# Reading a Nanobody Interface, One Substitution at a Time

The surface in question is a patch of helix faces and loop on a phosphate ABC transporter substrate-binding protein from Pseudoalteromonas. Proteins of this family capture phosphate and hand it to a membrane transporter. The patch mixes greasy side chains with polar and positively charged ones, and the binder laid over it is a nanobody.

Structures and binding effects here are all computed estimates, and only experiments could confirm them.

Target sequence: MKNFTKAIFLFSFIIPTSFAQENIWVITQKLSSEIKLSKQEVRQIYLGININLTDTITSSATTLSSSHQIRSIFNAQVIGLTESRLQSYWAHMRFSGRTKPPKEYPTINSLLKHLEATKGSIGYVPADTELPDNLIVIYPEN

Starting nanobody: QVQLVETGGGLVQPGGSLRLSCTASGFTFDALFETWYRQAPGKQRELVAVIFEVLEFFNYTDSVRGRFTISRDNTKNMVYLQMNSLKPEDTAVYYCNVADDESWGQGTQVTVSS

Predicted complex (target, then binder):
């Protein structure tokens, strides 16, 4: 009954998950100088290390709600952590006193509105997202 | 269950150095990061340093940045804290921890005094 096994096998590979993982932009407000961040610098920001974007503007991370599919893709692709490991990290960091997880927004549109209003705020969207004129892509560096 | 043993503390003069070691046994496959905390008398335990070695991520509290270095030896399952340019305010019991583990060792006392 070779056909039953092959039919099950063929049905299971309809899931093209790998291409979605390459398509995340990290974005911020346009500032006085061009800003590009390495993957490591984005990781540092999202794990609670402030980085000076300019002499006067310090990064602040934003994220989508924990149920949002784009958050899972961003965490895996850019940060390198599953959601559970990221939550474990932040639970542990509560003893440090001042380090807090990124502020959550329920939708891409609400995240974009915050980024437009707040200098130094950093967020992420799917690549190909139509961006307001005052937002720029800072990762990938390409 | 993870078991933690901290060593390397002692009495040192200001400006001196110490190297703390932490041995962890009883593996957790989900634990990707290790930390050093310290607790001075009457104060809350505070984060000193964190390492996510696989991500090449290191973080320090501001008061120790540039003076302390966290590192890991994967072959020995050991975590280190190199402490240079020690100050009296670094006096505390130092604890290591692996992520999400409720277990704490006894810690190692660091005393910096002239």

Numbering runs straight along each chain as shown. In the starting model, the first binding loop (CDR1) places Leu32 on the target's Arg85, and Phe33 on Ser88, Tyr89 and His92. The second loop (CDR2) supplies most of the rest. Phe52 covers Leu81 and Tyr89, Leu55 sits on Arg43 and Leu81, Phe57 covers Gln44, Leu47 and Ile49, and Asn59 also rests on Ile49. The backbone of Glu56 hydrogen-bonds to Gln40. In the third loop (CDR3), Asp100 hydrogen-bonds to Ser88. Two framework residues help: Tyr37 reaches the backbone of His92, and Leu47 sits against Met93.

Each mutant below is compared with the running best, which at first is this starting design.

## 1. L32F + F57P + N59V

Q: Quick q: does L32F + F57P + N59V make the binder bind the target better? Leu32 touches the target's Arg85, Phe57 covers Gln44, Leu47 and Ile49, and Asn59 rests on Ile49.

A: No, it is predicted to bind worse, so the starting design remains the running best. The mutant's modelled pose is too uncertain to read contacts from. Proline lacks the broad aromatic face of Phe57, which may contribute, but three substitutions arrive together and none can be singled out.

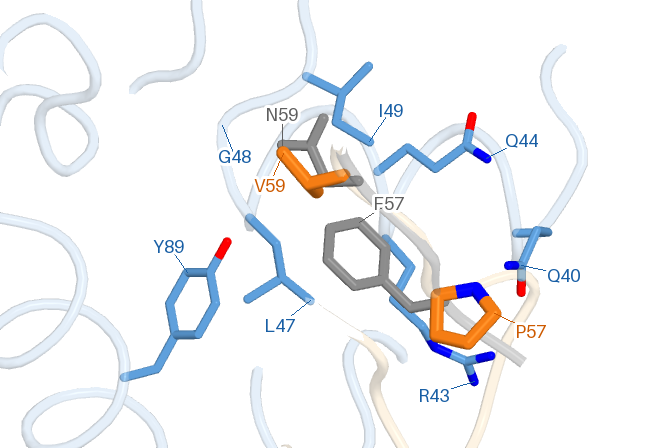
Substitutions N59V and F57P near target residues Gln44, Leu47 and Ile49, with old side chains gray, new ones orange and the target blue. Dashes in these pictures mark polar contacts in a single prediction; the description keeps to bonds found in a majority of the models.

## 2. F57Y

Q: Suppose F57Y were present. Would this binder become a poorer binder of the target? Phe57 lies over Gln44, Leu47 and Ile49, and tyrosine keeps the ring while adding a hydroxyl.

A: Yes, a poorer one, by prediction, and Phe57 stays. No trustworthy set of new contacts is available. A likely reason is that the added polar group suits the greasy Leu47 and Ile49 less well than a plain ring.

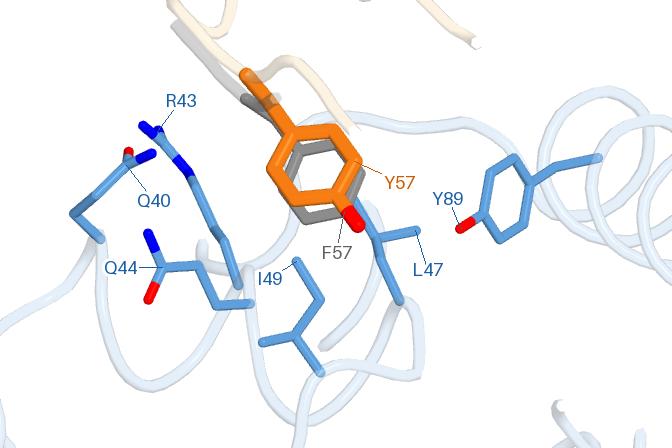
Substitution F57Y beside target residues Gln44, Leu47 and Ile49.

## 3. D30Y + L32G + F57L

Q: Does D30Y + L32G + F57L make this binder a better binder? Asp30 has no steady contact with the target, Leu32 touches Arg85, and Phe57 covers Gln44, Leu47 and Ile49.

A: No, a worse one is expected, and the running best is unchanged. The model does not settle on a dependable interface. Glycine removes Leu32's side chain and leucine removes Phe57's ring, so lost contact surface is a plausible cause, though the three effects cannot be separated here.

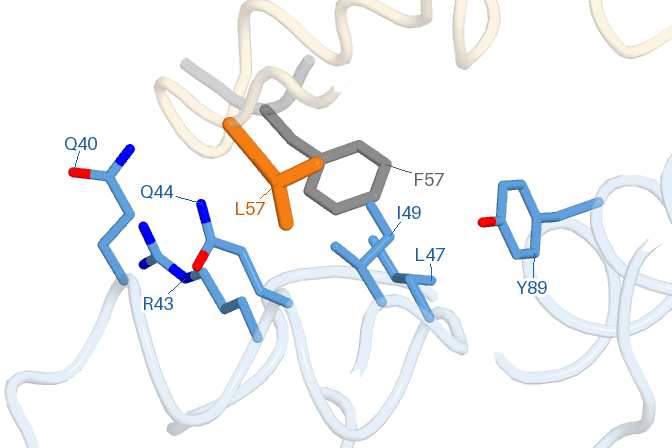
Substitution F57L from the triple mutant, near target residues Gln44, Leu47 and Ile49.

## 4. F57L

Q: Quick q: does F57L make the binder bind the target better? This is one substitution from the previous mutant, now alone, again replacing the ring over Gln44, Leu47 and Ile49.

A: No, binding is predicted to get worse, so Phe57 is kept. The new contacts cannot be read with confidence. Leucine is greasy but smaller and not aromatic, so it probably covers this part of the target less fully.

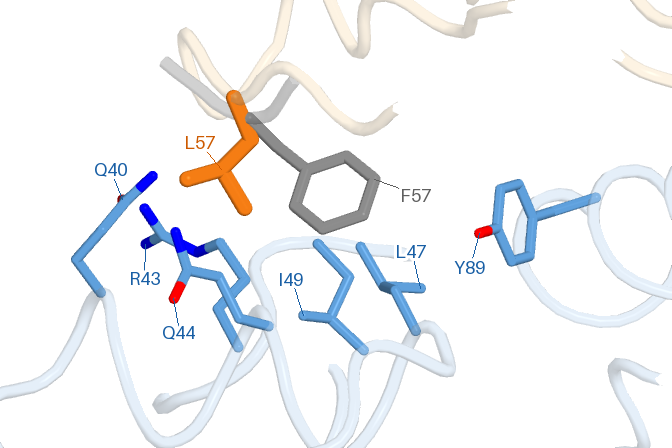
Substitution F57L on its own, facing target residues Gln44, Leu47 and Ile49.

## 5. L55V

Q: Suppose L55V were present. Would this binder become a poorer binder of the target? Leu55 sits against Arg43 and Leu81, and valine is a slightly smaller greasy side chain.

A: No, a better one, according to the prediction, and L55V is carried forward. Val55 keeps Arg43 and Leu81 and adds Gly80. The smaller side chain may simply fit this spot better while staying greasy.

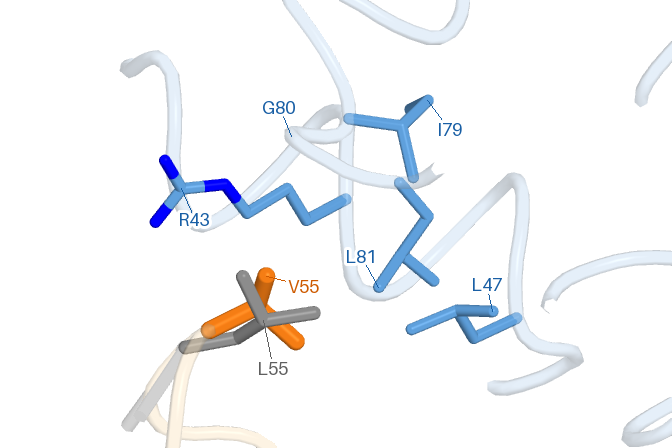
Substitution L55V near target residues Arg43, Gly80 and Leu81.

## 6. E56G

Q: Does E56G make this binder a better binder? Glu56 uses its backbone, not its side chain, to hydrogen-bond to Gln40.

A: No, a much worse one is predicted, and Glu56 stays in the running best. The mutant has no interface model solid enough to interpret. Glycine still has a backbone, so the known contact does not explain the size of the drop. The missing charged side chain may matter in a way the contacts don't show.

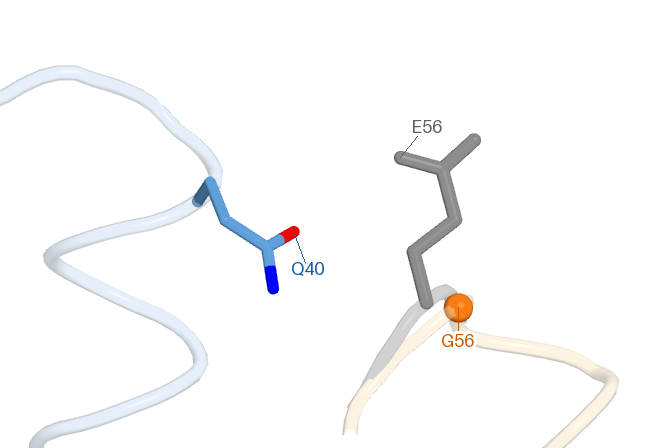
Substitution E56G beside target residue Gln40.

## 7. F52D + V55M + N59F

Q: Quick q: does F52D + V55M + N59F make the binder bind the target better? Phe52 covers Leu81 and Tyr89, Val55 touches Arg43, Gly80 and Leu81, and Asn59 rests on Ile49.

A: No, it is predicted to bind far worse, and none of the three is kept. The modelled contacts are too unsure to use. Aspartate puts a negative charge where a greasy ring met Leu81 and Tyr89, a probable mismatch, but the other two substitutions could share the blame.

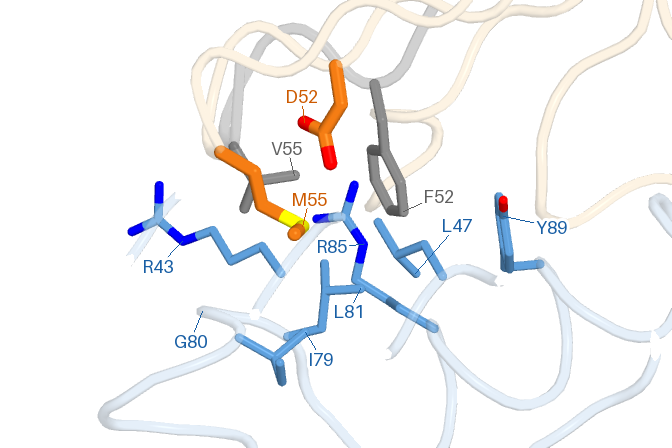
Substitutions V55M and F52D near target residues Arg43, Gly80, Leu81 and Tyr89.

## 8. L32F + F33M

Q: Suppose L32F + F33M were present. Would this binder become a poorer binder of the target? Leu32 now only grazes Arg85, while Phe33 lies against Ser88, Tyr89 and His92.

A: Yes, a poorer one is expected, so Leu32 and Phe33 remain. Phe32 makes fuller contact with Arg85, and the backbone of Val55 gains a hydrogen bond to Arg43. Met33 keeps Tyr89 and His92 but loses Ser88, and Val50 leaves Met93. With gains and losses mixed, the contacts do not clearly explain the result.

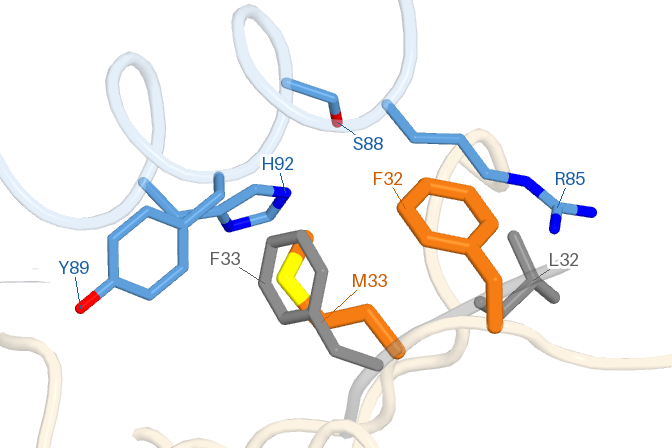
Substitutions F33M and L32F near target residues Arg85, Ser88, Tyr89 and His92.

## 9. F33M + F52I + V54S

Q: Does F33M + F52I + V54S make this binder a better binder? Phe33 meets Ser88, Tyr89 and His92, Phe52 covers Leu81 and Tyr89, and Val54 just brushes Leu81.

A: Yes, it does, by prediction, and all three enter the running best. Met33 holds the same three target residues. Ile52 keeps only Leu81, and Ser54 has no steady contact. Elsewhere, Val50 moves from Met93 to Tyr89, the backbone of Val55 bonds to Arg43, and the side chain of Asn59 hydrogen-bonds to Tyr89. These new polar contacts may help, but this mutant cannot say which substitution deserves credit.

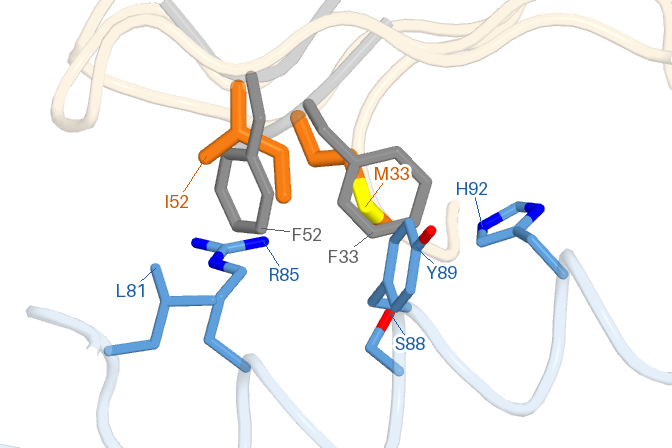
Substitutions F33M and F52I near target residues Leu81, Ser88, Tyr89 and His92.

## 10. A31T + D100E

Q: Quick q: does A31T + D100E make the binder bind the target better? Ala31 has slight contact with Arg85, and Asp100 hydrogen-bonds to Ser88.

A: No, it is predicted to bind worse, and both old residues stay. Glu100 forms a salt bridge with Arg85 in place of the bond to Ser88, while Thr31 has no lasting contact. The longer acid finds an opposite charge, yet that apparently does not make up for what the pair of substitutions costs.

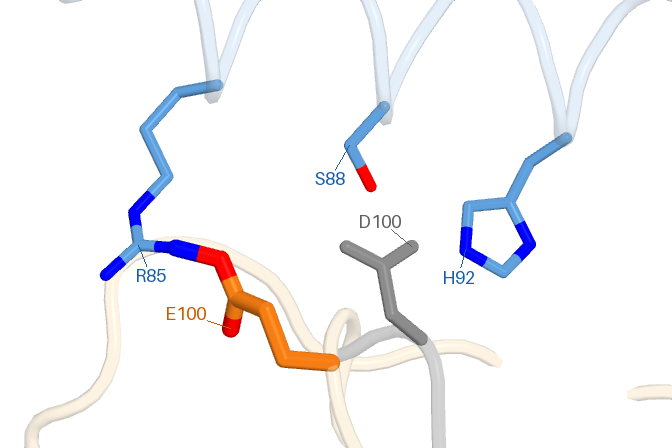
Substitution D100E near target residues Arg85, Ser88 and His92.

## 11. F57L + D100P

Q: Suppose F57L + D100P were present. Would this binder become a poorer binder of the target? Phe57 now covers Gln44, Leu47, Ile49 and Tyr89, and Asp100 hydrogen-bonds to Ser88.

A: Yes, a poorer one, by prediction, and the running best holds. Leu57 retains only Leu47 and Tyr89, and Pro100 touches nothing steadily. Leu32 gains Ser88, but Met33 loses it and Val50 loses Tyr89. Less greasy coverage and a missing polar bond both fit the decline, in unknown shares.

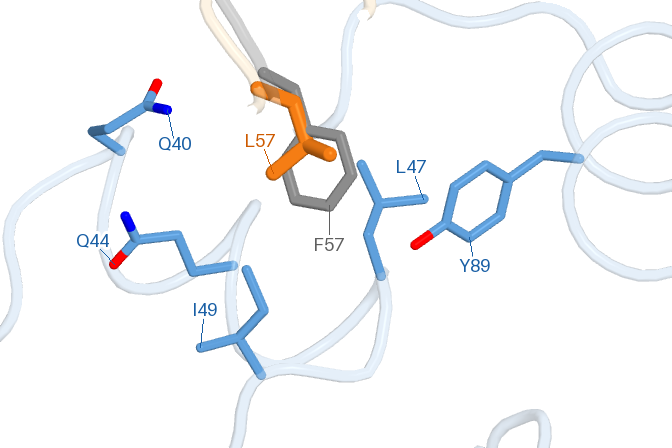
Substitution F57L near target residues Gln44, Leu47, Ile49 and Tyr89.

## 12. I52F

Q: Does I52F make this binder a better binder? It restores the starting residue at a position where Ile52 touches Leu81.

A: No, a far worse one is predicted, so Ile52 stays. Phe52 touches both Leu81 and Tyr89, more than isoleucine does, so the contacts do not explain the loss. The ring's extra bulk may be unwelcome beside the current neighbors.

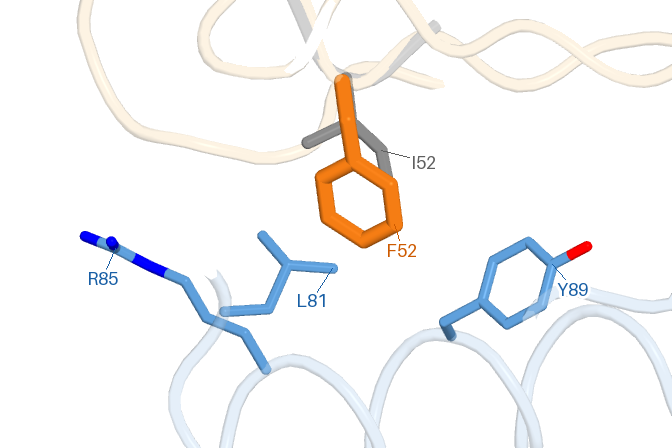
Substitution I52F near target residues Leu81 and Tyr89.

## 13. N59Y

Q: Quick q: does N59Y make the binder bind the target better? Asn59 rests on Ile49, and its side chain hydrogen-bonds to Tyr89.

A: No, binding is predicted to stay about the same, and the running best keeps Asn59. Tyr59 swaps those contacts for Met93 and Ser96, while Leu47 of the binder gains a backbone-to-backbone hydrogen bond with the target's Phe95. The gains and losses plausibly cancel.

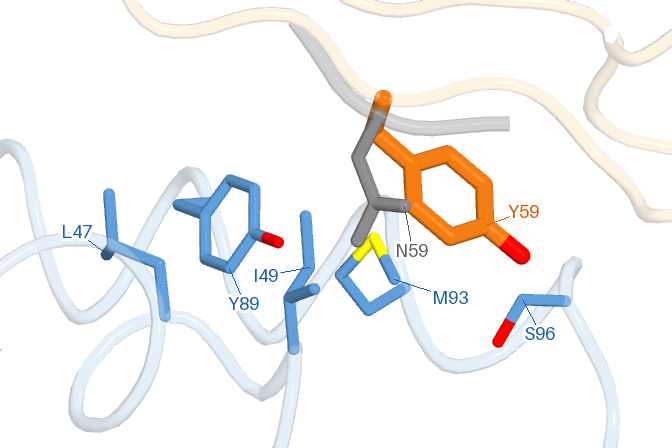
Substitution N59Y near target residues Ile49, Tyr89, Met93 and Ser96.

## 14. V55T + D100A

Q: Suppose V55T + D100A were present. Would this binder become a poorer binder of the target? Val55 touches Arg43, Gly80 and Leu81, with a backbone bond to Arg43, and Asp100 hydrogen-bonds to Ser88.

A: Yes, a much poorer one is expected, and neither substitution is kept. The mutant's pose is not reliable enough for naming contacts. Threonine makes a greasy spot more polar, and alanine cannot replace Asp100's side-chain bond. Either could contribute.

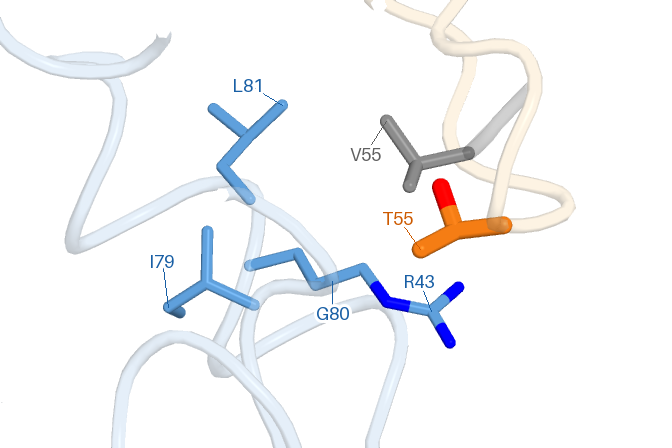
Substitution V55T near target residues Arg43, Gly80 and Leu81.

## 15. V55E + E56N

Q: Does V55E + E56N make this binder a better binder? Val55 has the contacts just described, and the backbone of Glu56 bonds to Gln40.

A: No, a far worse one, the prediction says, so Val55 and Glu56 remain. No new contact can be stated with confidence. Glu55 might have been drawn to the positive Arg43, but a charge probably sits poorly beside Leu81. The share owed to E56N is unknown.

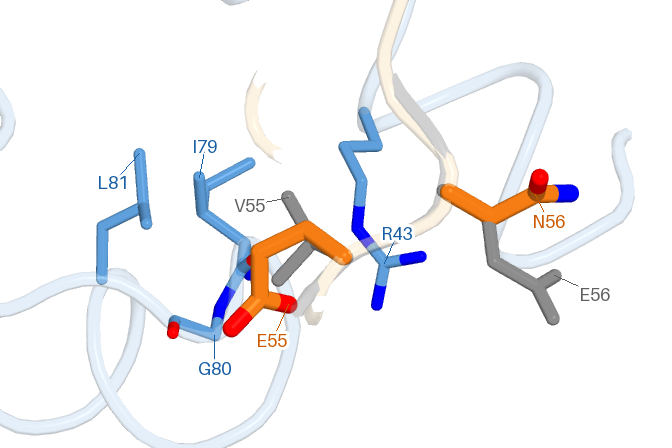
Substitutions V55E and E56N near target residues Arg43, Gly80 and Leu81.

## 16. L32F + A99N

Q: Quick q: does L32F + A99N make the binder bind the target better? Leu32 only skims Arg85, and Ala99 has no steady contact.

A: Yes, binding is predicted to go up, and both substitutions are carried forward. Phe32 lies on Arg85 and Ser88, while Asn99 reaches Ser88 only faintly. Val55 gains a backbone bond to Gln40 but leaves Leu81, and Asp100 now rests on His92. The larger ring of Phe32 may help by covering more surface, though A99N could matter too.

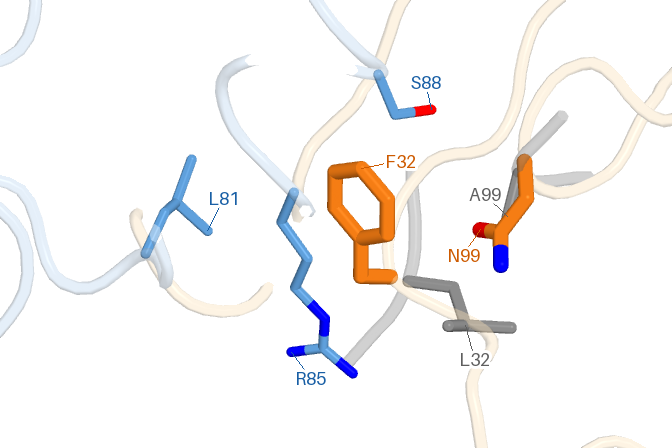
Substitutions L32F and A99N near target residues Arg85 and Ser88.

## 17. D100G

Q: Suppose D100G were present. Would this binder become a poorer binder of the target? In the running best, Asp100 rests on His92.

A: No, a better one, by prediction, and Gly100 joins the running best. The backbone of Gly100 hydrogen-bonds to His92. Losing the charged side chain may make room for that bond.

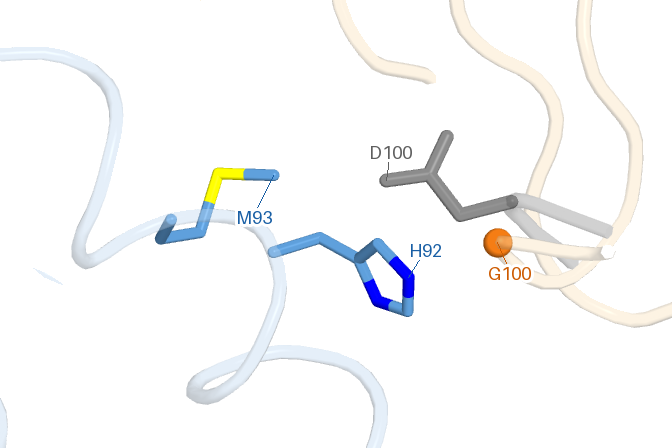
Substitution D100G near target residues His92 and Met93.

## The overall best

The last mutant is the overall best, predicted to bind far better than the starting design. It carries L32F, F33M, F52I, V54S, L55V, A99N and D100G.

Final sequence: QVQLVETGGGLVQPGGSLRLSCTASGFTFDAFMETWYRQAPGKQRELVAVIIESVEFFNYTDSVRGRFTISRDNTKNMVYLQMNSLKPEDTAVYYCNVNGDESWGQGTQVTVSS

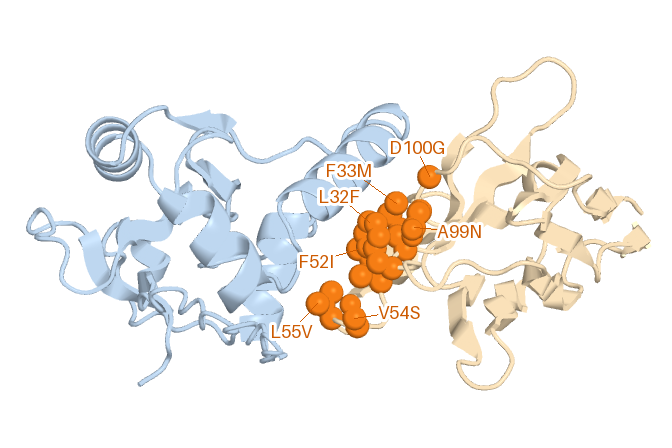
The whole final complex, with the target pale blue, the binder pale orange and the side chains that differ from the start shown as orange spheres.

## What this target wants from a binder

The predictions favor a mostly greasy CDR2 with carefully sized side chains. Position 57 wants phenylalanine over Gln44, Leu47, Ile49 and Tyr89: tyrosine and leucine each do worse alone. Position 55 favors valine by Arg43 and Gly80. Methionine, threonine and glutamate appear only in mutants that fare far worse, always with other substitutions. Position 52 favors isoleucine on Leu81 and Tyr89, at least in the later design, where phenylalanine alone is much worse.

Glu56 is best left in place, since glycine alone is very costly. Position 59 is more tolerant: asparagine and tyrosine come out about equal.

In CDR1, phenylalanine at 32 suits Arg85 and methionine at 33 suits Tyr89, but both depend on context, because the pair does worse in an earlier background. Position 100 is just as dependent. Glycine is favored once Phe32 and Asn99 are present, whereas glutamate, proline and alanine all appear in losing pairs before that.

What to avoid, on these predictions, is a smaller or more polar residue at 57, a bulky ring at 52 in the later design, and, with less certainty, charge at 52 or 55.